# Side-chain replacements in a minibinder against a Halopelagius DUF4760 protein

The target was a DUF4760 domain-containing protein from Halopelagius.

Target sequence: MFDIQPTLMGSLLTASASLFGALVGAIVPQQIRVRNRRKNLRLALRSEINQIFLHELHVDVLAEFTEAGNLSQLLPTAVYHANAGQIGQLSSDEIEAIVTVYSKIDSITLYFERTSHEELSWEYLDKFSADFEEAHSKAIAEIDKRL

Starting minibinder: MRREITLDEALESAERMSRILRRSDRQGFSPQGKEVVHQALVILLRRIQRKMRRDNPDVPEIDIDSLNMEEALEVHRAYRRALRRERRRERRRR

This is the structural model for those sequences.
């Protein structure tokens, strides 16, 4: 009885320390993996969005790309579509800004699919370019705040 | 009906494309992304050459579509230098 009391206290302390170590050892690596996945997703999306320079093109150049059938080369979306199920891991402001960029890409793609070159509205294209610049800048800024 | 791109507009857009192309490796552009910027620059240089030759037939006609990325950047710089020299000469005549 007497020797069991000190041994029981030591066993409880050892068990408590072992349980704490196991919990920390499981939780910390998981939190690092989640943070790294978010960081990698942010870097991948930033890189794709950064390669979309539609707002930097004169509308006359943009129209020449569409005549040549090269519009998809201006508008890479593969990273966004491959990661659509994971976008929800980002902050709500990032999600809104990123989705807005890719929604505008879909809109301009559809516009060029439905509109012949001679029927293009240059007023629409100028407004689209300005609106896209705003959306593009917002998305890069929201991502950069969190990298 | 939209008016044709002006020489100054084409030069400004070509400067933006050249800046993007020069920074592209640092900014992590893929080879496809760099090629798109290169194609945009080639389109603009073609327009600039046409406009410069309209005003001065002594401007050489080069095959803009055959330029690689480094050649396109060099041609853009050459056009900018030539136009700055011509503008200085015009001011001296006044």
């Amino acid at each position: 009885m007497f020797d069991i009391q000190p041994t029981l206290m030591g066993s409880l302390l050892t068990a408590s320390a072992s349980l704490f170590g196991a919990l920390v050892g499981a939780i910390v690596p998981q939190q690092i993996r989640v943070r790294n996945r978010r960081k990698n997703l942010r870097l991948a999306l930033r890189s794709e969005i950064n390669q979309i320079f539609l707002h930097e093109l004169h509308v006359d150049v943009l129209a020449e790309f569409t005549e040549a059938g090269n519009l998809s080369q201006l508008l890479p979306t593969a990273v966004y579509h491959a990661n659509a199920g994971q976008i929800g891991q980002l902050s709500s402001d990032e999600i809104e800004a990123i989705v807005t960029v890719y929604s505008k890409i879909d809109s301009i793609t559809l516009y060029f699919e439905r509109t012949s070159h001679e029927e293009l509205s240059w007023e629409y294209l100028d407004k689209f370019s300005a609106d896209f610049e705003e959306a593009h800048s917002k998305a890069i800024a929201e991502i950069d705040k969190r990298l | 009906m939209r008016r044709e791109i002006t020489l100054d507009e084409a030069l400004e857009s070509a400067e933006r494309m050249s800046r993007i192309l020069r920074r592209s490796d640092r900014q992590g552009f893929s080879p496809q992304g760099k090629e798109v910027v290169h194609q945009a620059l080639v389109i603009l240089l073609r327009r600039i050459q046409r406009k410069m030759r309209r005003d001065n037939p002594d401007v050489p006609e080069i095959d803009i579509d055959s330029l690689n990325m480094e050649e396109a950047l060099e041609v853009h710089r050459a056009y900018r230098r030539a136009l700055r020299r011509e503008r200085r000469r015009e001011r001296r005549r006044r």

All structures and outcomes described here were computed, with the effects on binding inferred from models of the complex rather than measured.

1. With the replacement S30L, the complex was predicted to form about as readily as with the parent, the starting design. In a binder loop, S30 had hydrogen-bonded to target Q51 through both backbone and side chain, whereas leucine only grazed it. Those bonds seemed dispensable, but leucine offered no gain and serine stayed.

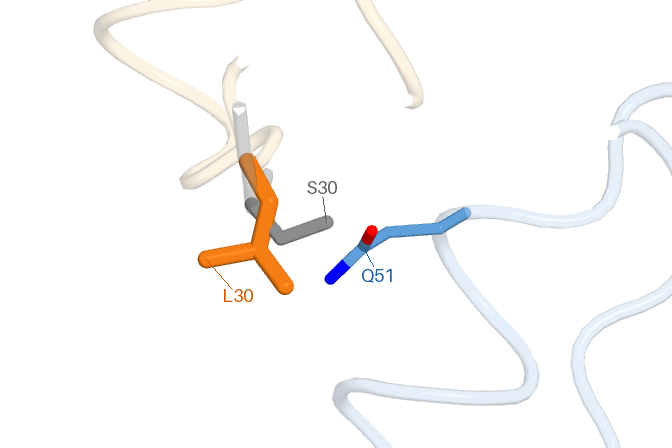
S30L beside target Q51, with the old side chain in gray, the new one in orange and target residues in blue. Here and below, any dashes link polar atoms that lie close in one sampled model; some don't hold up in repeat predictions, and the text doesn't count them.

2. For R19L, the predicted effect on binding was neutral. Neither arginine nor leucine at this position in the binder's first helix made lasting contact with the target. Elsewhere, binder R2 came away from target W122 at no apparent cost. The parent was kept.

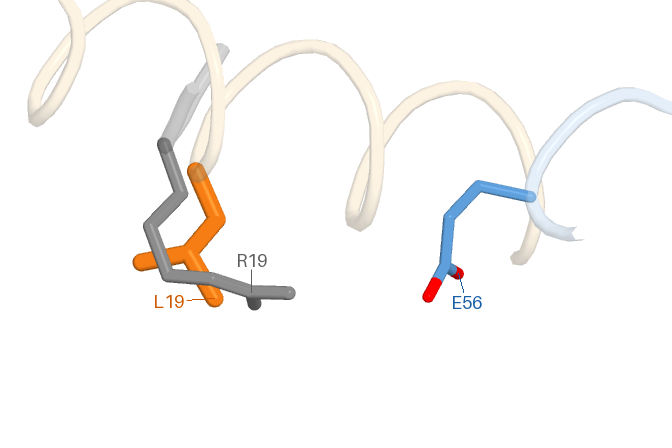
R19L, shown with target E56.

3. Against the target, the R2D variant was predicted to perform on par with the parent. In the binder's N-terminal loop, R2 had rested against target W122, which the shorter aspartate scarcely reached. That contact probably contributed little, and the replacement was not adopted.

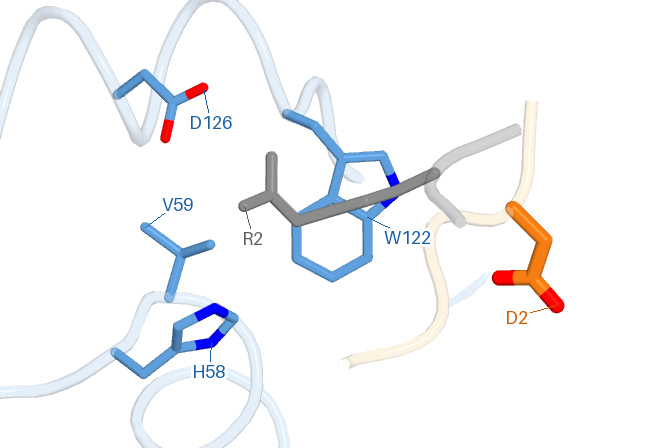
R2D with target H58, V59, W122 and D126.

4. Upon the replacement L44W, the complex was predicted to form less readily. L44, in the binder's second helix, had sat against target V61. The variant could not be placed reliably on the target, so its contacts were unknown, but an indole may simply have been too bulky for the site. Leucine was retained.

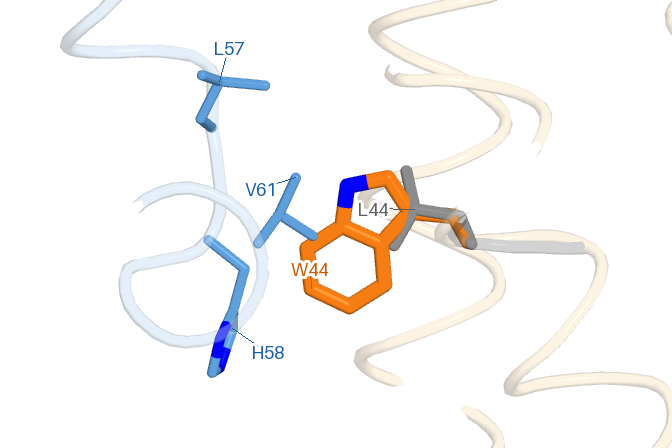
L44W laid onto the parent's pose, with target L57, H58 and V61.

5. R47D came out neutral for predicted binding. R47, in the second helix, had formed salt bridges with target D60 and E64, and aspartate engaged neither. Binder R16 also lost its hydrogen bond to the target E56 backbone, and binder I20 left target F53, while the backbone of binder I5 gained a bond to D60. The contacts did not readily explain why these losses were tolerated. The parent stood.

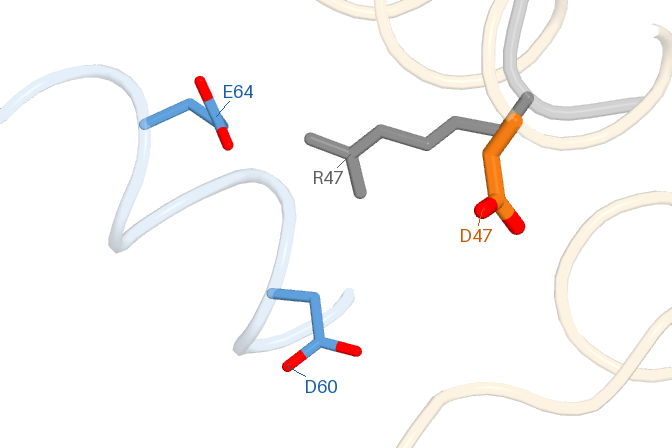
R47D with target D60 and E64.

6. The R2Q variant matched the parent in predicted binding. Glutamine only brushed target H117 and W122, where arginine had leaned on the tryptophan. Like aspartate, it suggested that little depended on this side chain, and it was not carried forward.

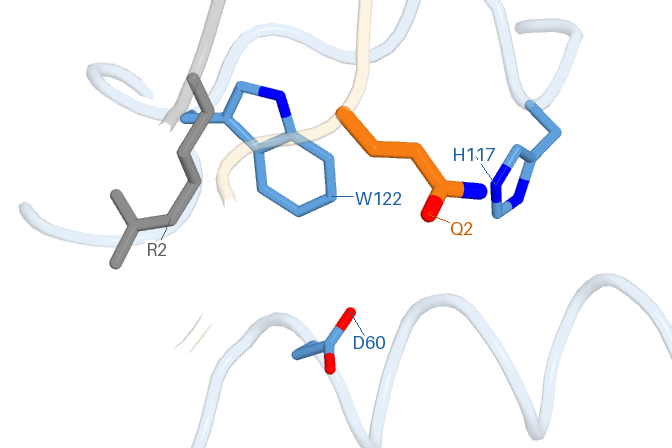
R2Q with target D60, H117 and W122, the old binder laid onto the new pose.

7. With R19Y, the complex was expected to form as readily as before. Tyrosine found no steady partner on the target, just as arginine and leucine had not. Binder Q27 gained a hydrogen bond to target N50, while binder I20 lost contact with target F53. The parent was unchanged.

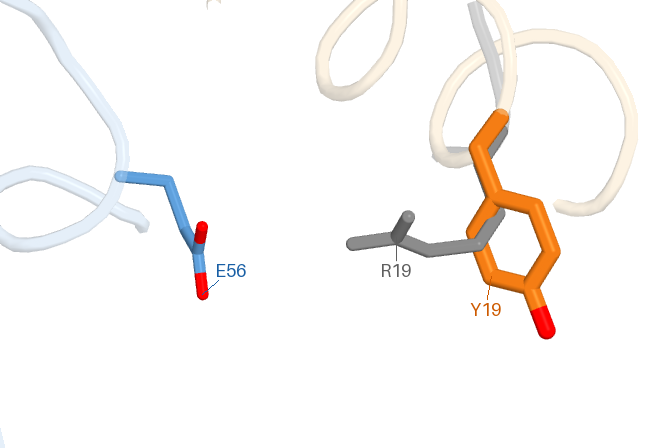
R19Y, shown with target E56.

8. The computed effect of R23N on binding was neutral. This first-helix position had no persistent contact with the target as either residue. The bond from binder Q27 to target N50 appeared again without an evident benefit, and arginine was kept.

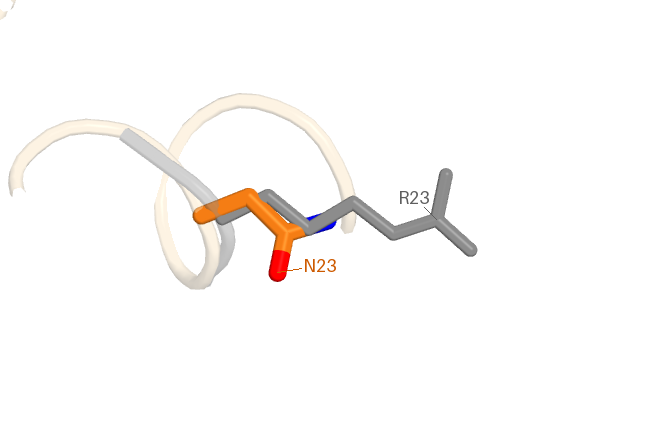
R23N, with no target residue close enough to be drawn.

9. The S13P variant was predicted to perform worse than the parent. S13, in the first helix, had only skimmed target E56 and H58, and the proline variant gave no trustworthy model of the complex. Proline lacks the amide hydrogen needed for helical hydrogen bonding, so it may have distorted the helix. It was discarded.

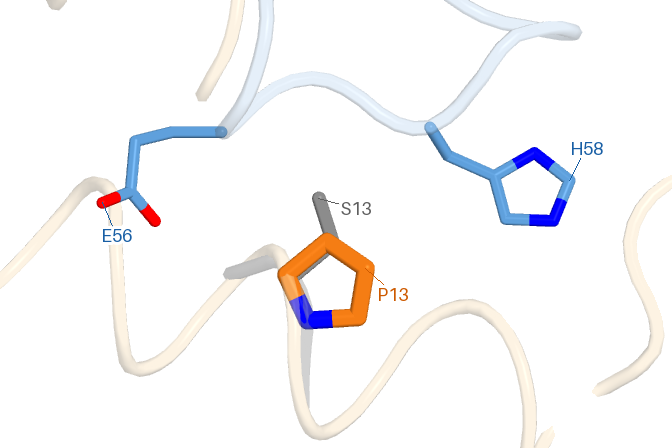
S13P laid onto the parent's pose, with target E56 and H58.

10. Upon the replacement I20R, the complex was predicted to form more readily. I20, in the first helix, had lain against target F53 and E56. Arginine preserved those contacts and added a salt bridge to E56 and a hydrogen bond to the backbone of target N50. Binder R16 gave up its own bridge to E56, and the binder I5 backbone bonded to target D60. Arginine probably suited this mixed surface because its aliphatic stem could cover the ring while its charged tip reached polar partners. This design became the parent.

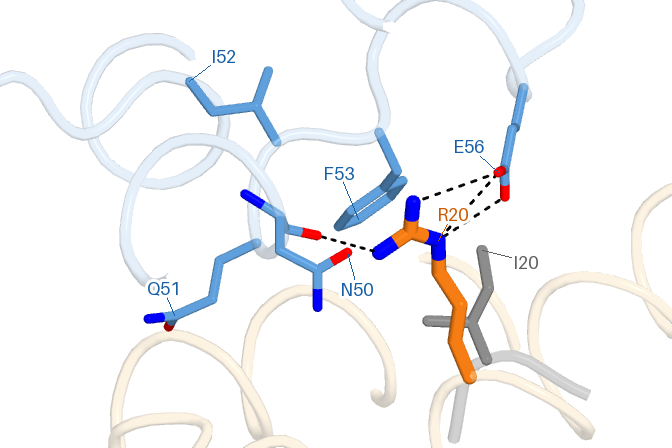
I20R with target N50, Q51, I52, F53 and E56.

11. S13I was favorable for predicted binding. In the new parent, S13 had hydrogen-bonded to the backbone of target E56. Isoleucine traded that bond for packing against target H58, and binder R2 picked up a salt bridge with target D60. A nonpolar side chain that, unlike proline, left the helical backbone intact seemed to suit the histidine ring. The replacement was carried forward.

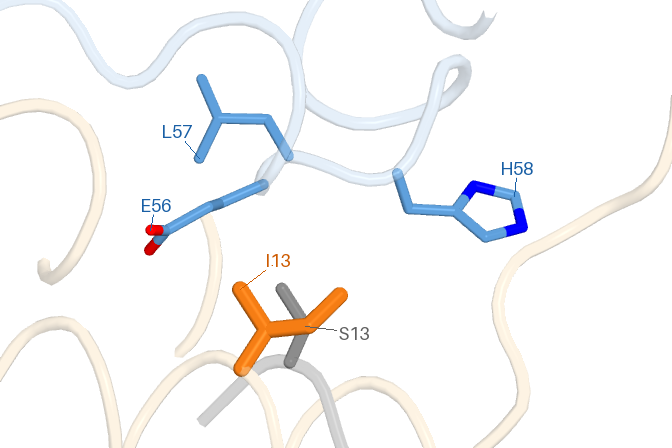
S13I with target E56, L57 and H58.

12. Against the target, the R2F variant was modelled as roughly equal to the parent. Phenylalanine lay against target D60 and W122 but could not reproduce the arginine's salt bridge to D60. Acidic, neutral polar and aromatic replacements had now all made little difference here, and R2 remained.

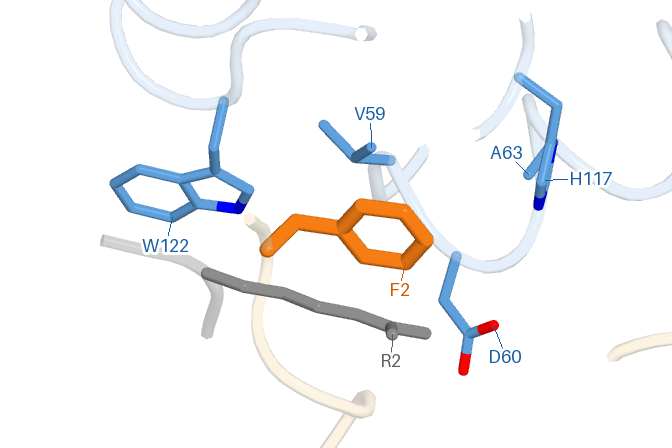
R2F with target V59, D60, A63, H117 and W122.

13. With V36T, the complex was predicted to form more readily. In the parent, this second-helix valine had contacted target F53 and L74, and threonine reached F65 and Q73 as well. Binder R3 also gained a salt bridge to target D126, and the binder G28 backbone a hydrogen bond to target S47. Threonine keeps valine's branched shape, and its polarity may have been welcome near Q73, although no hydrogen bond from it was seen. This design became the parent.

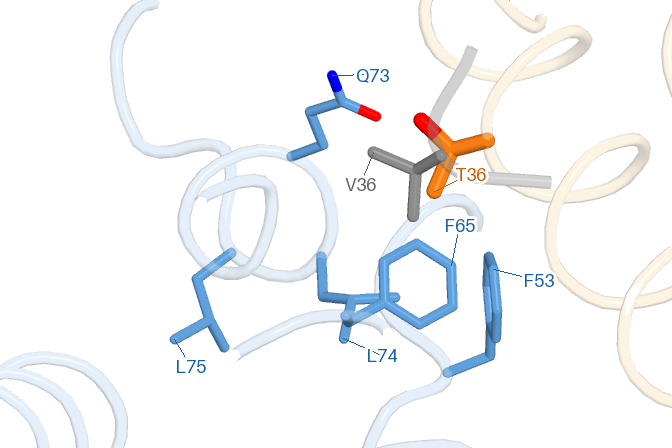
V36T with target F53, F65, Q73, L74 and L75.

14. I13L was neutral for predicted binding. Leucine sat against target H58 much as isoleucine had, suggesting that nonpolar bulk mattered more than branching. Binder R2 gained contact with target V59 but lost a hydrogen bond to target H117, and the salt bridges from binder R3 to target D126 and binder R16 to target E56, both present in the parent, disappeared. Isoleucine stayed.

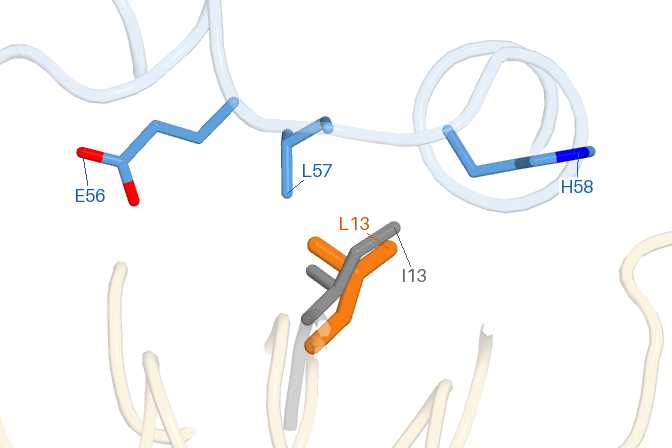
I13L with target E56, L57 and H58.

15. The F29M variant was predicted to bind less well than the parent. Both side chains at this loop position lay against target Q51, but other contacts shifted. The binder G28 backbone lost its bond to target S47, binder I5 no longer nestled against target D60, and binder R16 exchanged its salt bridge with target E56 for a bond to that residue's backbone. The rigid ring may have steadied the loop better than flexible methionine, and phenylalanine was retained.

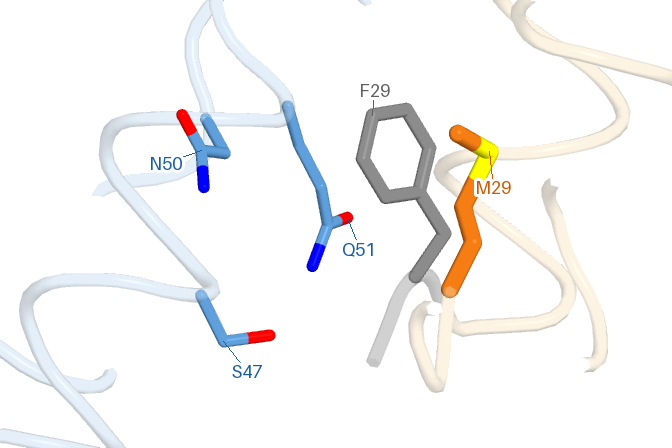
F29M with target S47, N50 and Q51.

16. Upon the replacement R47K, the complex was predicted to form more readily. Lysine maintained the salt bridges to target D60 and E64 and also fitted closely against both residues. Binder R2 lost its bond to target H117, and binder T36 its contact with target F65. Since aspartate had been tolerated here in an earlier parent, the gain more likely reflected fit than charge alone. Lysine was carried forward.

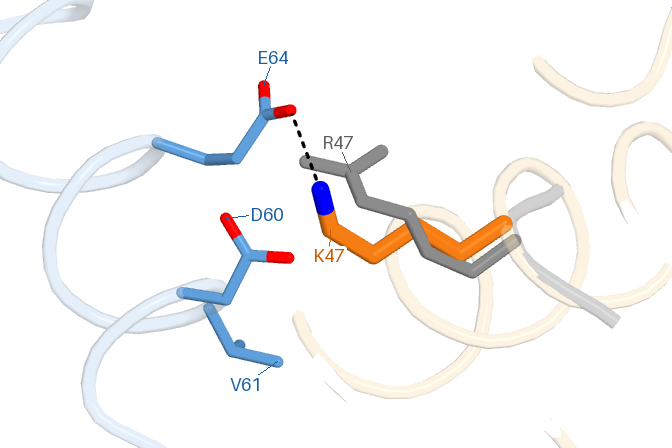
R47K with target D60, V61 and E64.

17. For M1P, the predicted effect on binding was neutral. The binder's first residue had no stable contact with the target as methionine or proline. Binder T36 regained its contact with target F65 to no clear advantage, and the parent was kept.

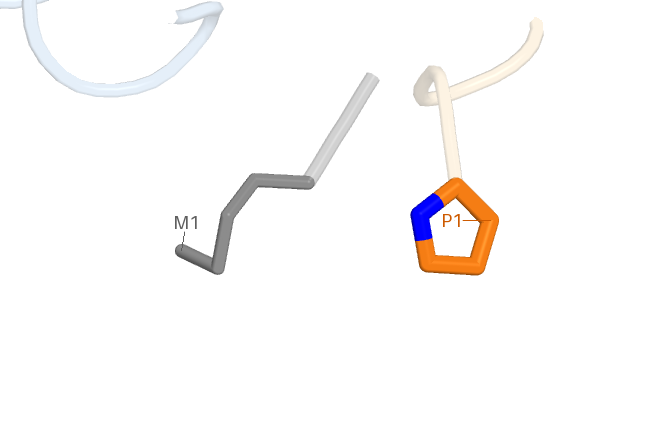
M1P, the old binder laid onto the new pose, with no target residue close enough to be drawn.

The best design overall was the one from design 16, carrying S13I, I20R, V36T and R47K. It was predicted to bind far better than the starting minibinder, with a confidently modelled interface.

Final minibinder: MRREITLDEALEIAERMSRRLRRSDRQGFSPQGKETVHQALVILLRKIQRKMRRDNPDVPEIDIDSLNMEEALEVHRAYRRALRRERRRERRRR

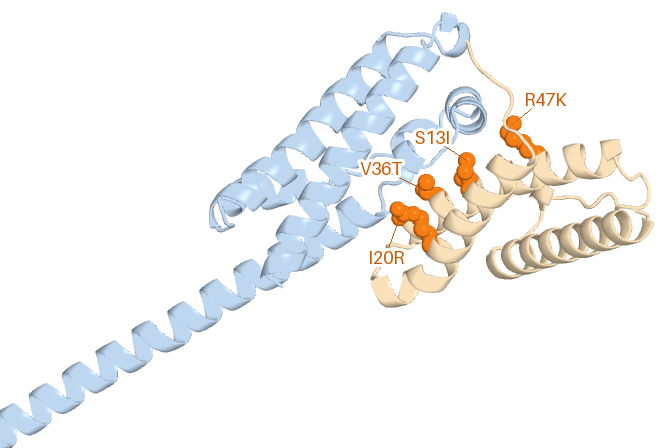
The final complex, with the target in pale blue, the binder in pale orange and the side chains that differ from the start as orange spheres.

The predictions favored a binder that covered the target's hydrophobic F53, L57, V61, F65 and L74 with small or medium, mostly nonpolar side chains. Binder M17, T36, V37, A40, I43 and L44 did this, though only positions 36 and 44 were tested. Threonine was preferred to valine at 36, while isoleucine or leucine at 13 suited target H58. In the binder's loop, phenylalanine was preferred at 29, against target Q51.

Around that core, the models favored long basic side chains facing the target's acidic residues. Arginine at binder position 20 reached target F53, E56 and N50 together, and lysine at 47 fitted against target D60 and E64, with binder R16 and R46 adding salt bridges to E56 and E64, respectively. The replacements tried at binder positions 1, 2, 19, 23 and 30 made little predicted difference. The ones to avoid, on these predictions, were proline in the helix at 13, tryptophan at 44 and methionine in place of the aromatic ring at 29.